Client: An exposed phenylalanine sits on a helix of my target, a YbjN domain-containing protein from the Asgard group. What suits the surface around it?

Target: MSTTWFIAKEYLKRLEIDFEEHGRKTFSLYPYGPTETKVIEVFPGANWITLTTRLFDLNSLPQKGRKQVYEKLLKANATLVEVNFGIDKKNCLIIRNAIPVTGISYDLFNCAYEAHLAGIKFFHEKMKQQIME

Starting minibinder: NKKDMTEEEMLDEFEKKQFELLEKVKRGEGGEALEEMRAFIKSMPFTEEEQKQGEELFEKLFNEQEEENRRRRRQ

Predicted complex (target, then binder):
């Protein structure tokens, strides 16, 4: 029996945000309401709970100039707290963080969630214009 | 009957019972919640390892709710 899923669900209920369950495996969070397209995916593993958001399809950028985009993202990672940019298998820019299950509490989960939201906001306010130029 | 339960059915019953008892704790009516949850887990066709995991999970959430209750009374 995986107990991490039950822990995550209890904390999500306490946060009072809209979410969907996908079996007893993952959650999709809708922090801006059910009509918003931005979705935080929560993966409650045995040892880590991860939060992941897809931000931007890097395939939509010209091939020329992508090295500079990657450099900007790596430099941003050095300044971010608790979250990092990454690139998934489909070349989609993501932002991601994780919480260890050992010692987890509601306060730690909430802190990680708020840091994730701050990372999304940072992307849209500070980074998106830079990578599109 | 309980011997013929699927894993999904057992987890559904576990979730329902956990929710019921944690709501009692939240209302200050959870004085027997730990004993009730242990009895419930023992009544289910869980393995010994699953019983231990379920009890540890509930104790964690119970303790967190009790601390939250104390925090709210201080405010």
């Amino acid at each position: 029996m995986s107990t991490t899923w039950f822990i995550a669900k209890e904390y999500l209920k306490r946060l009072e945000i809209d979410f969907e369950e996908h079996g007893r495996k993952t959650f999709s969070l809708y922090p801006y309401g059910p009509t918003e397209t931005k979705v935080i995916e929560v993966f409650p593993g045995a040892n880590w709970i991860t939060l992941t958001t897809r931000l931007f399809d890097l395939n939509s950028l010209p091939q020329k100039g992508r090295k500079q985009v990657y450099e900007k993202l790596l430099k941003a990672n050095a300044t971010l707290v608790e979250v990092n940019f990454g690139i998934d298998k489909k070349n989609c820019l993501i932002i991601r963080n994780a919480i260890p299950v050992t010692g987890i509490s509601y306060d730690l989960f909430n802190c990680a969630y708020e840091a994730h939201l701050a990372g999304i906001k940072f992307f849209h306010e500070k980074m998106k214009q830079q990578i599109m130029e | 009957n309980k011997k013929d339960m699927t894993e999904e059915e057992m987890l559904d019953e576990f979730e329902k019972k956990q929710f019921e008892l944690l709501e009692k704790v939240k209302r200050g009516e959870g004085g027997e919640a730990l004993e009730e949850m242990r009895a419930f887990i023992k009544s289910m066709p869980f393995t010994e390892e699953e019983q231990k995991q379920g009890e540890e999970l509930f104790e964690k959430l119970f303790n967190e709710q009790e601390e939250e209750n104390r925090r709210r009374r201080r405010q």

Consultant: Every structure and outcome here is predicted, with no experimental check. Initially, the binder's first and third helices surround that residue, target Phe6, with Leu11, Phe14, Glu15 and Leu57.

Client: If the binder carries aspartate in place of Leu22, tyrosine in place of Gln53 and arginine in place of Glu64, does binding strengthen?

Consultant: No, it is predicted to weaken greatly, with no reliable pose. Binder Glu64 originally hydrogen-bonds to target Tyr11, and arginine cannot accept such a bond, though any of the edits could be responsible.

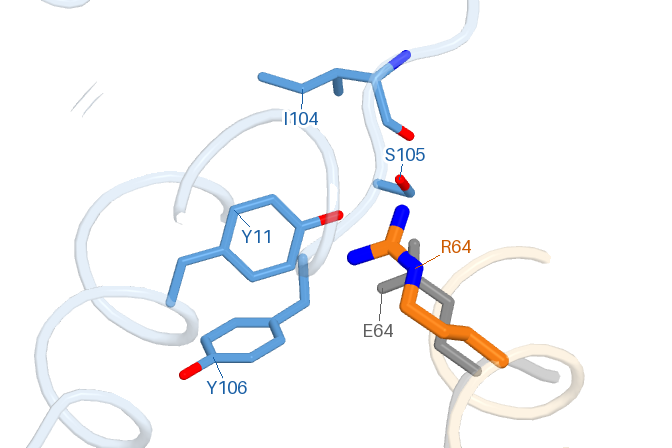
Arginine (orange) in place of Glu64 (gray), overlaid on the earlier pose, with target Tyr11 and Tyr106 (blue). The close-ups each come from a single predicted structure, whose polar contacts are dashed; the text goes by what most predictions agree on, which may be fewer bonds.

Client: How would you classify tryptophan in place of Phe14 with leucine in place of Glu50?

Consultant: Strongly affinity-reducing, by prediction. Binder Phe14 rests on target Phe6, and Glu50 on target Met1. The variant has no dependable placement; perhaps the larger ring fits poorly.

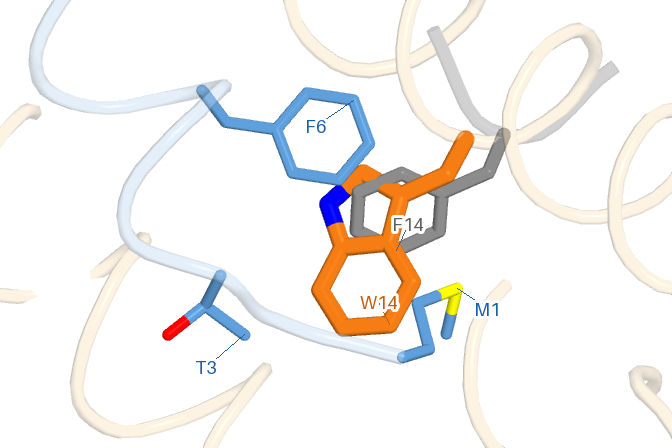
Tryptophan in place of Phe14, with target Met1, Thr3 and Phe6.

Client: Is binding better or worse with asparagine in place of Gly28, methionine in place of Gln53 and aspartate in place of Glu68?

Consultant: Neither; it is predicted to be about the same, so the edits are dropped. Loop position 28 makes no lasting contact. Met53 packs against target Thr3 and Asp68 forms a salt bridge with target Arg14, without net benefit.

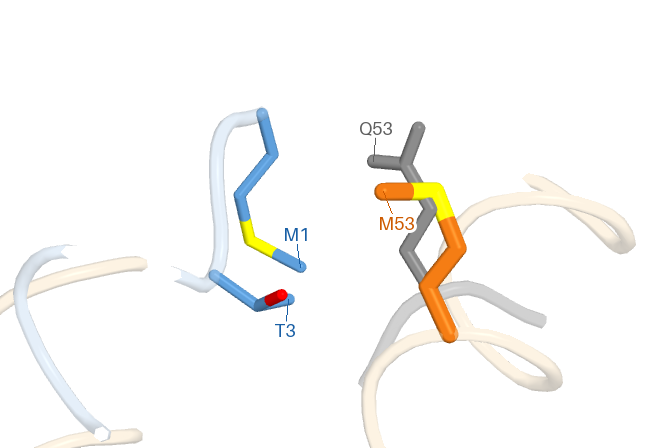
Methionine in place of Gln53, with target Met1 and Thr3.

Client: What is the effect of tryptophan in place of Leu11 and asparagine in place of Gln53?

Consultant: Predicted affinity decreases. Trp11 keeps target Met1 and Phe6 but loses target Arg24, while the shorter Asn53 only grazes target Thr3. The lost packing may matter.

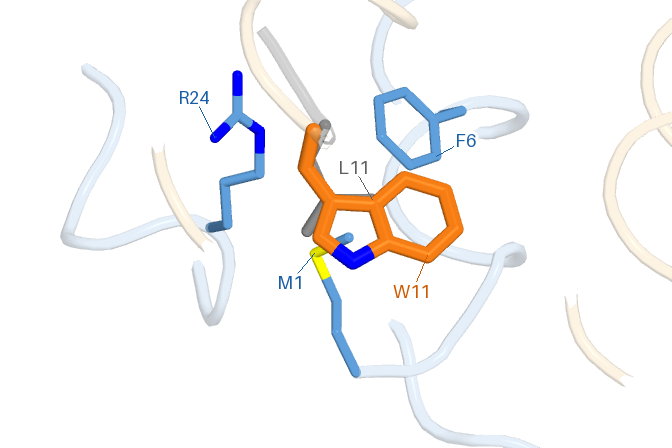
Tryptophan in place of Leu11, with target Met1, Phe6 and Arg24.

Client: True or false: isoleucine in place of Phe14 with valine in place of Arg71 boosts affinity.

Consultant: False; modelled affinity falls sharply, and the pose becomes uncertain. Binder Arg71 only brushes target Asp107, so I suspect the loss of aromatic packing against target Phe6.

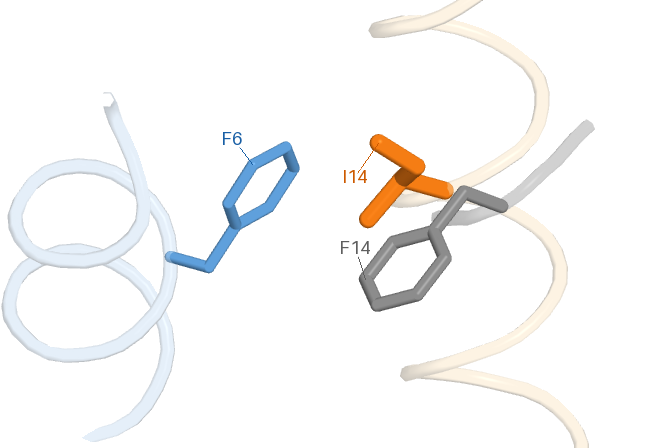
Isoleucine in place of Phe14, with target Phe6.

Client: Would phenylalanine in place of Leu22 and isoleucine in place of Glu68 strengthen binding?

Consultant: No, it is expected to weaken. Phe22 lies against target Glu10, and Ile68 skims target Arg14. Binder Glu15 loses packing on target Lys9, but other contacts appear, leaving no clear explanation.

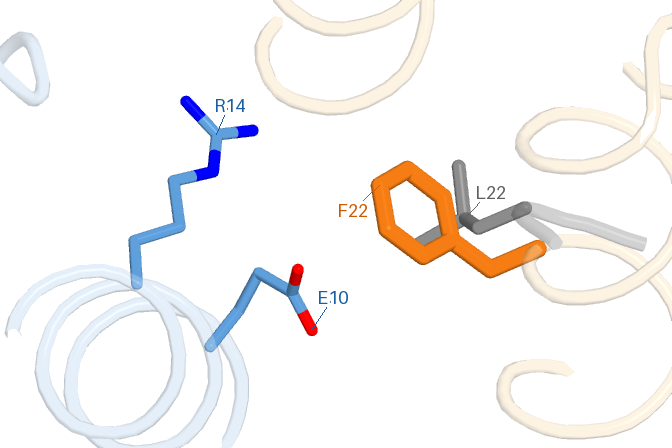
Phenylalanine in place of Leu22, with target Glu10 and Arg14.

Client: How do you classify arginine in place of Gln18 with histidine in place of Phe19?

Consultant: Strongly affinity-reducing in the predictions, with no settled pose. The original first-helix residues lightly touch target Phe6 and Lys13, respectively. A positive charge may be unwelcome so near the target's lysines.

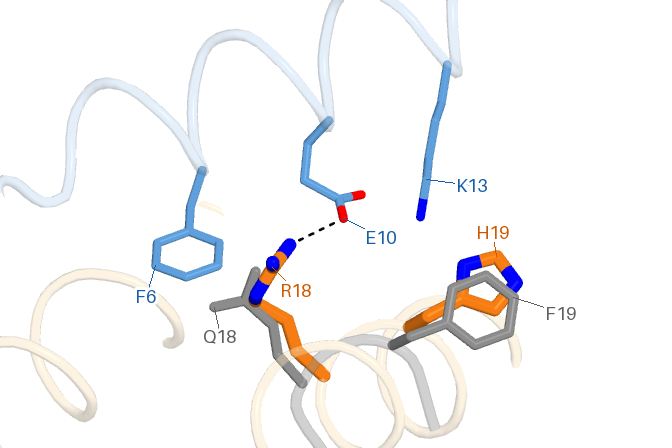
Arginine and histidine in place of Gln18 and Phe19, with target Phe6, Glu10 and Lys13.

Client: Better or worse than the running best: aspartate in place of Leu11, tyrosine in place of Asp12 and glycine in place of Phe19?

Consultant: Predicted to be worse. Position 11 keeps only target Phe6, position 12 loses its salt bridge to target Arg24, and Gly19 makes no steady contact. Glycine may also loosen the helix.

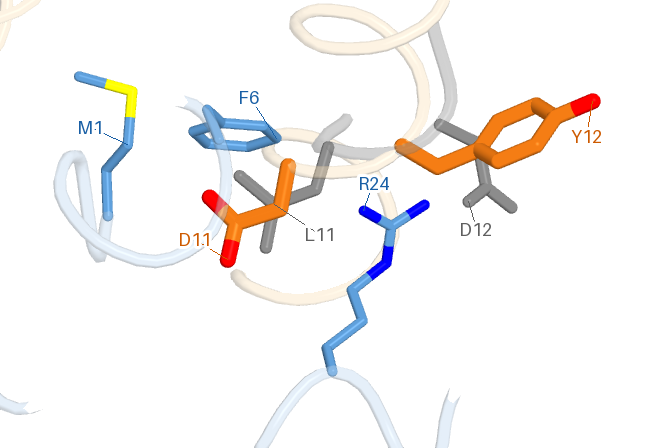
Aspartate and tyrosine in place of Leu11 and Asp12, with target Met1, Phe6 and Arg24.

Client: Evaluate glutamine in place of Glu15, histidine in place of Lys60 and lysine in place of Glu64.

Consultant: Computed affinity decreases steeply, leaving no trustworthy pose. Both helices have contacts at stake: Glu15's salt bridges to target Lys9 and Arg24, Lys60's hydrogen bond to the target Ile104 backbone, and Glu64's to target Tyr11.

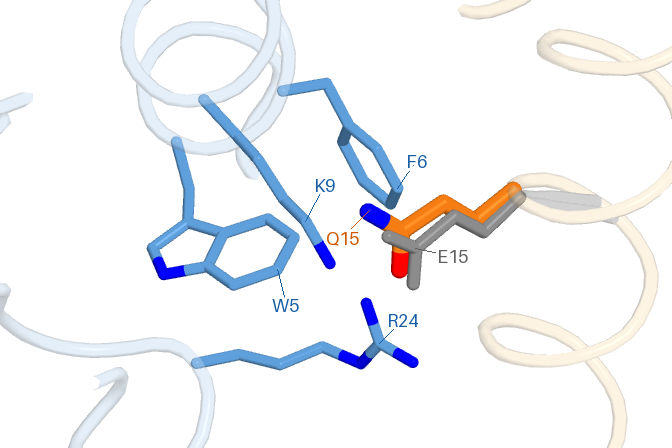
Glutamine in place of Glu15, overlaid on the earlier pose, with target Trp5, Phe6, Lys9 and Arg24.

Client: True or false: glutamate in place of Leu11, tyrosine in place of Asp12 and methionine in place of Lys60 raise affinity.

Consultant: False; predicted affinity drops far, and placement is unclear. Tyrosine cannot keep the salt bridge to target Arg24, nor methionine the hydrogen bond to target Ile104, and either loss could contribute.

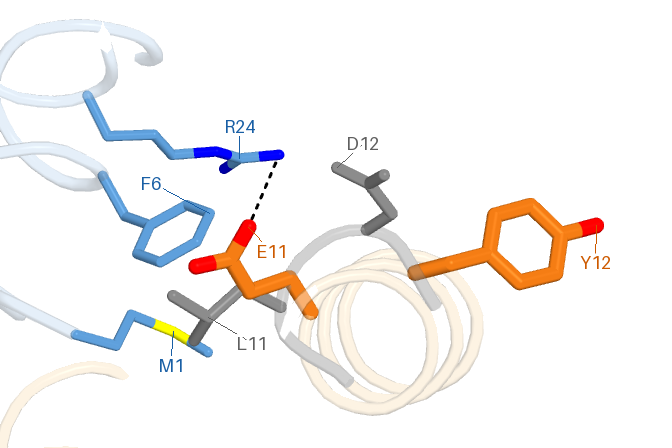
Glutamate and tyrosine in place of Leu11 and Asp12, with target Met1, Phe6 and Arg24.

Client: With lysine in place of both Glu50 and Leu61, does binding get stronger?

Consultant: No, it is modelled as much weaker, without a convincing pose. Binder Leu61 packs against target Glu10. Lysine offers an opposite charge, but nonpolar packing may count for more here.

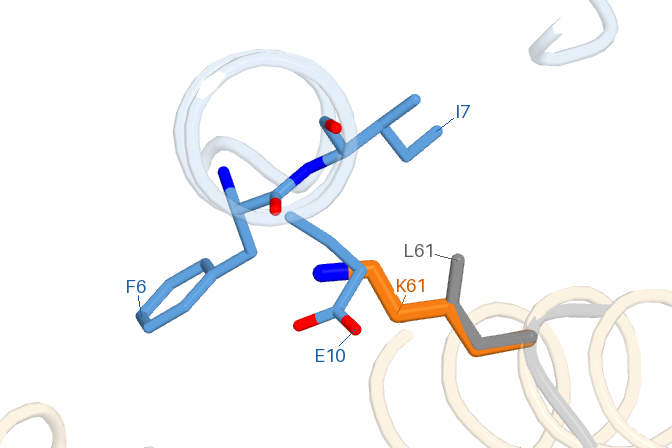
Lysine in place of Leu61, overlaid on the earlier pose, with target Phe6, Ile7 and Glu10.

Client: Classify leucine in place of Gln53, phenylalanine in place of Glu64 and tyrosine in place of Glu68.

Consultant: Predicted to be severely affinity-reducing, with the pose unresolved. Phenylalanine cannot preserve the hydrogen bond to target Tyr11, and the new rings might crowd the third helix's binding face.

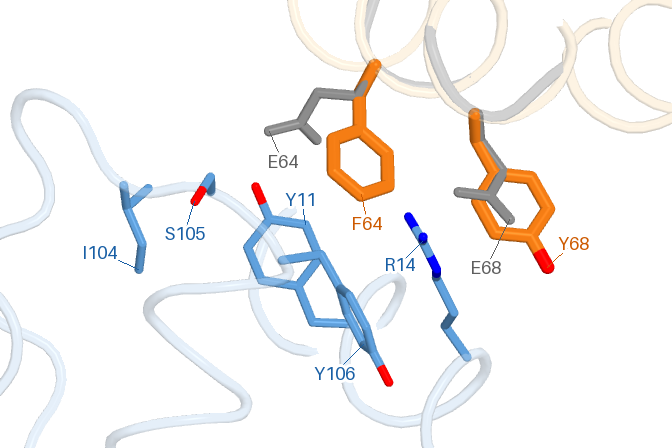
Phenylalanine and tyrosine in place of Glu64 and Glu68, overlaid on the earlier pose, with target Tyr11, Arg14 and Tyr106.

Client: Better or worse: tryptophan in place of Asp12, asparagine in place of Leu22 and tyrosine in place of Glu68?

Consultant: Far worse, by prediction. No reliable arrangement emerges, so blaming the lost salt bridge to target Arg24 is only an inference.

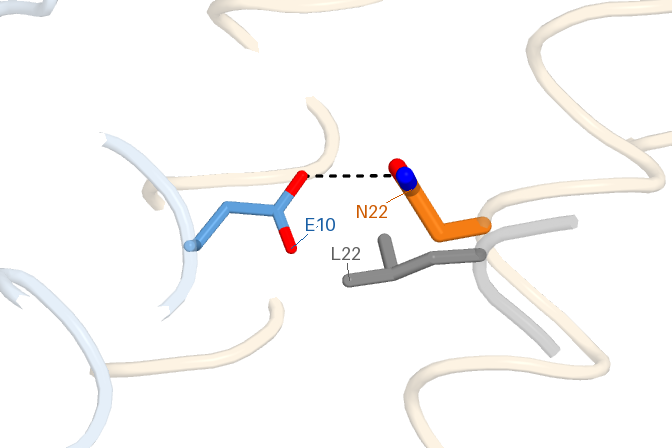
Asparagine in place of Leu22, with target Glu10.

Client: What happens with glycine in place of Asp12, arginine in place of Leu22 and isoleucine in place of Glu50?

Consultant: Expected affinity decreases greatly. Arginine could in principle pair with target Glu10, but no credible pose supports that, and target Arg24 again loses an acidic partner.

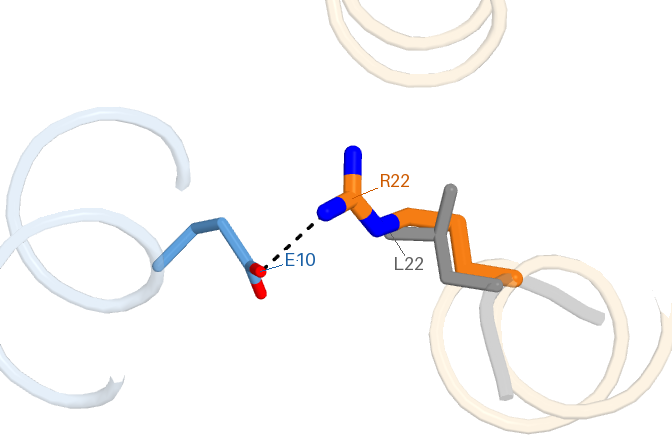
Arginine in place of Leu22, with target Glu10.

Client: True or false: glutamate in place of Gln53 with leucine in place of Glu68 boosts affinity.

Consultant: True, predicted affinity goes up, and this replaces the starting design as the running best. Position 53 still just grazes target Met1 and Thr3. Where Glu68 only brushes target Arg14, Leu68 packs against it and target Tyr106. Target Arg14 also gains a salt bridge from binder Glu64 and a hydrogen bond with binder Leu61's backbone. Leucine may steady that arginine, though the edits are not separated.

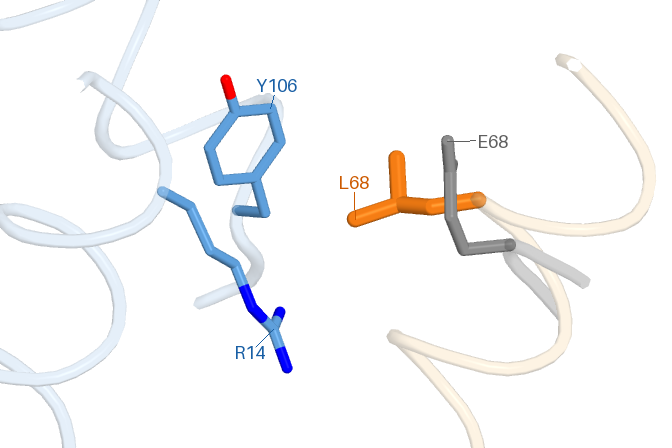
Leucine in place of Glu68, with target Arg14 and Tyr106.

Client: From there, would lysine in place of Met10, glutamine in place of Glu36 and methionine in place of Leu68 strengthen binding?

Consultant: No, it is predicted to weaken. Binder positions 10 and 36 stay off the interface, while Met68 keeps target Arg14 but loses target Tyr106. Branched leucine may fill that space better.

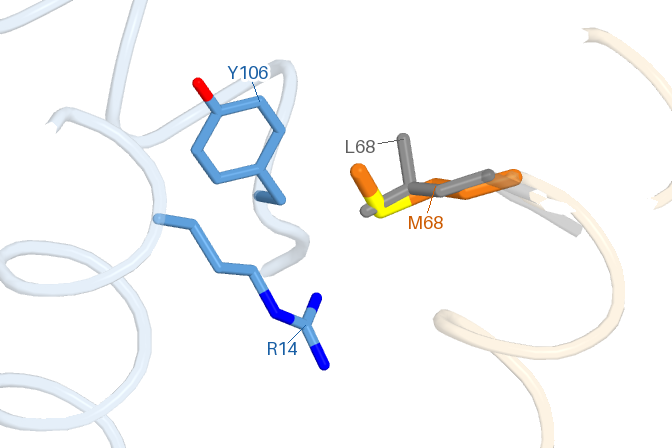
Methionine in place of Leu68, with target Arg14 and Tyr106.

Client: Classify this round: glutamate in place of Asp12, threonine in place of Leu22 and aspartate in place of Leu61.

Consultant: Heavily affinity-reducing as modelled, with no secure placement. In the running best both leucines lie against target Glu10, which would plausibly repel aspartate.

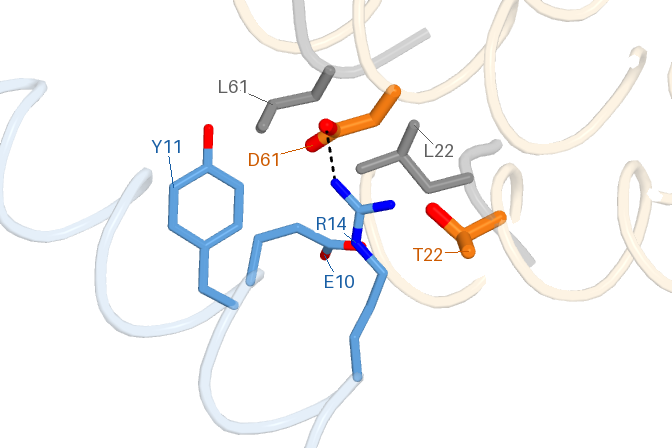
Aspartate and threonine in place of Leu61 and Leu22, with target Glu10, Tyr11 and Arg14.

Client: Is glutamine in place of Glu53 with histidine in place of Lys60 better or worse than the running best?

Consultant: Predicted to be far worse. Position 53's light contacts are unchanged. His60 keeps the backbone hydrogen bond to target Ile104 and adds one to target Tyr11, but loses packing against target Ile7 and Ile104. That suggests lysine's long carbon chain matters.

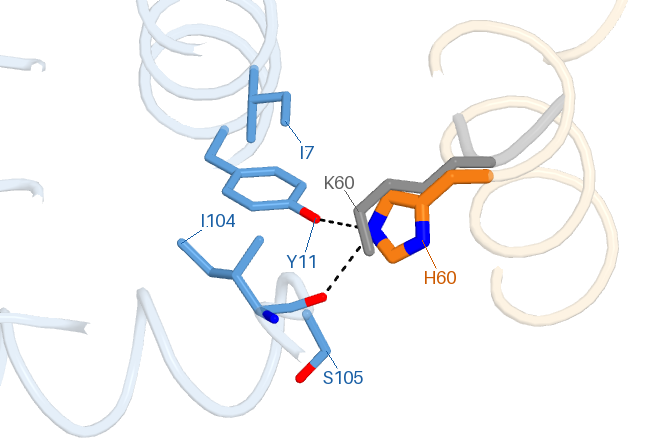
Histidine in place of Lys60, with target Ile7, Tyr11 and Ile104.

Client: Evaluate serine in place of Glu15, leucine in place of Gln18 and arginine in place of Lys26.

Consultant: Predicted affinity increases, and the edits are kept. Ser15 gives up salt bridges to target Lys9 and Arg24 but removes a like charge near target Glu21. Leu18 packs against target Phe6, which glutamine only brushes, and Arg26 pairs with target Glu10 despite nearby target Arg14. Binder Leu11 leaves target Phe6, while binder Phe19 settles onto target Phe6, Lys9 and Glu10. The new packing may outweigh the lost salt bridges, but the credit is shared.

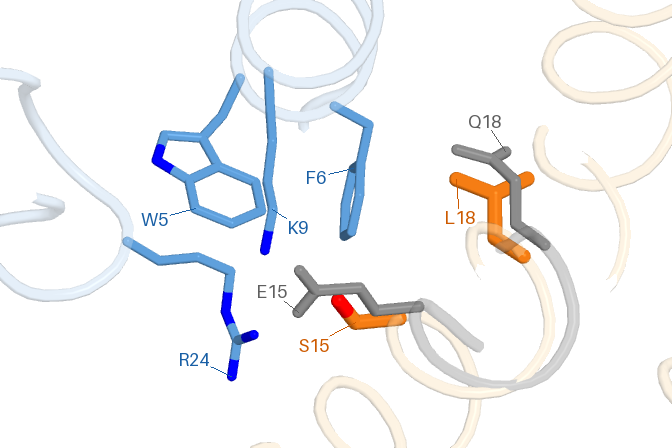
Serine and leucine in place of Glu15 and Gln18, with target Trp5, Phe6, Lys9 and Arg24.

Client: Which design is best overall?

Consultant: The one carrying Ser15, Leu18, Arg26, Glu53 and Leu68, predicted to be far better than the start, with a confident interface: NKKDMTEEEMLDEFSKKLFELLEKVRRGEGGEALEEMRAFIKSMPFTEEEQKEGEELFEKLFNEQEELNRRRRRQ

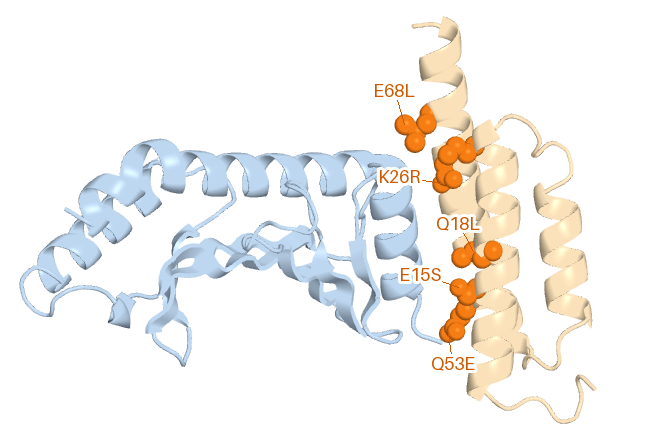
The final complex, with the target pale blue, the binder pale orange and changed side chains as orange spheres.

Client: What does this target want from a binder?

Consultant: The predictions favor nonpolar cover for target Phe6, from binder Phe14, Leu18, Phe19 and Leu57. Target Arg24 takes leucine at binder position 11 and acids at 8 and 12, while target Glu10 takes leucines at 22 and 61 and arginine at 26. Along the third helix, they favor the long Lys60 against target Ile7 and Ile104, acidic Glu64 for target Tyr11 and Arg14, and Leu68 against target Arg14 and Tyr106.

They disfavor replacing binder Phe14, Lys60 or Glu64, removing the acid at 12, or putting charge at 11 or 61, although each warning rests on combined edits. An extra salt bridge or hydrogen bond does not guarantee a predicted gain, especially when packing is lost.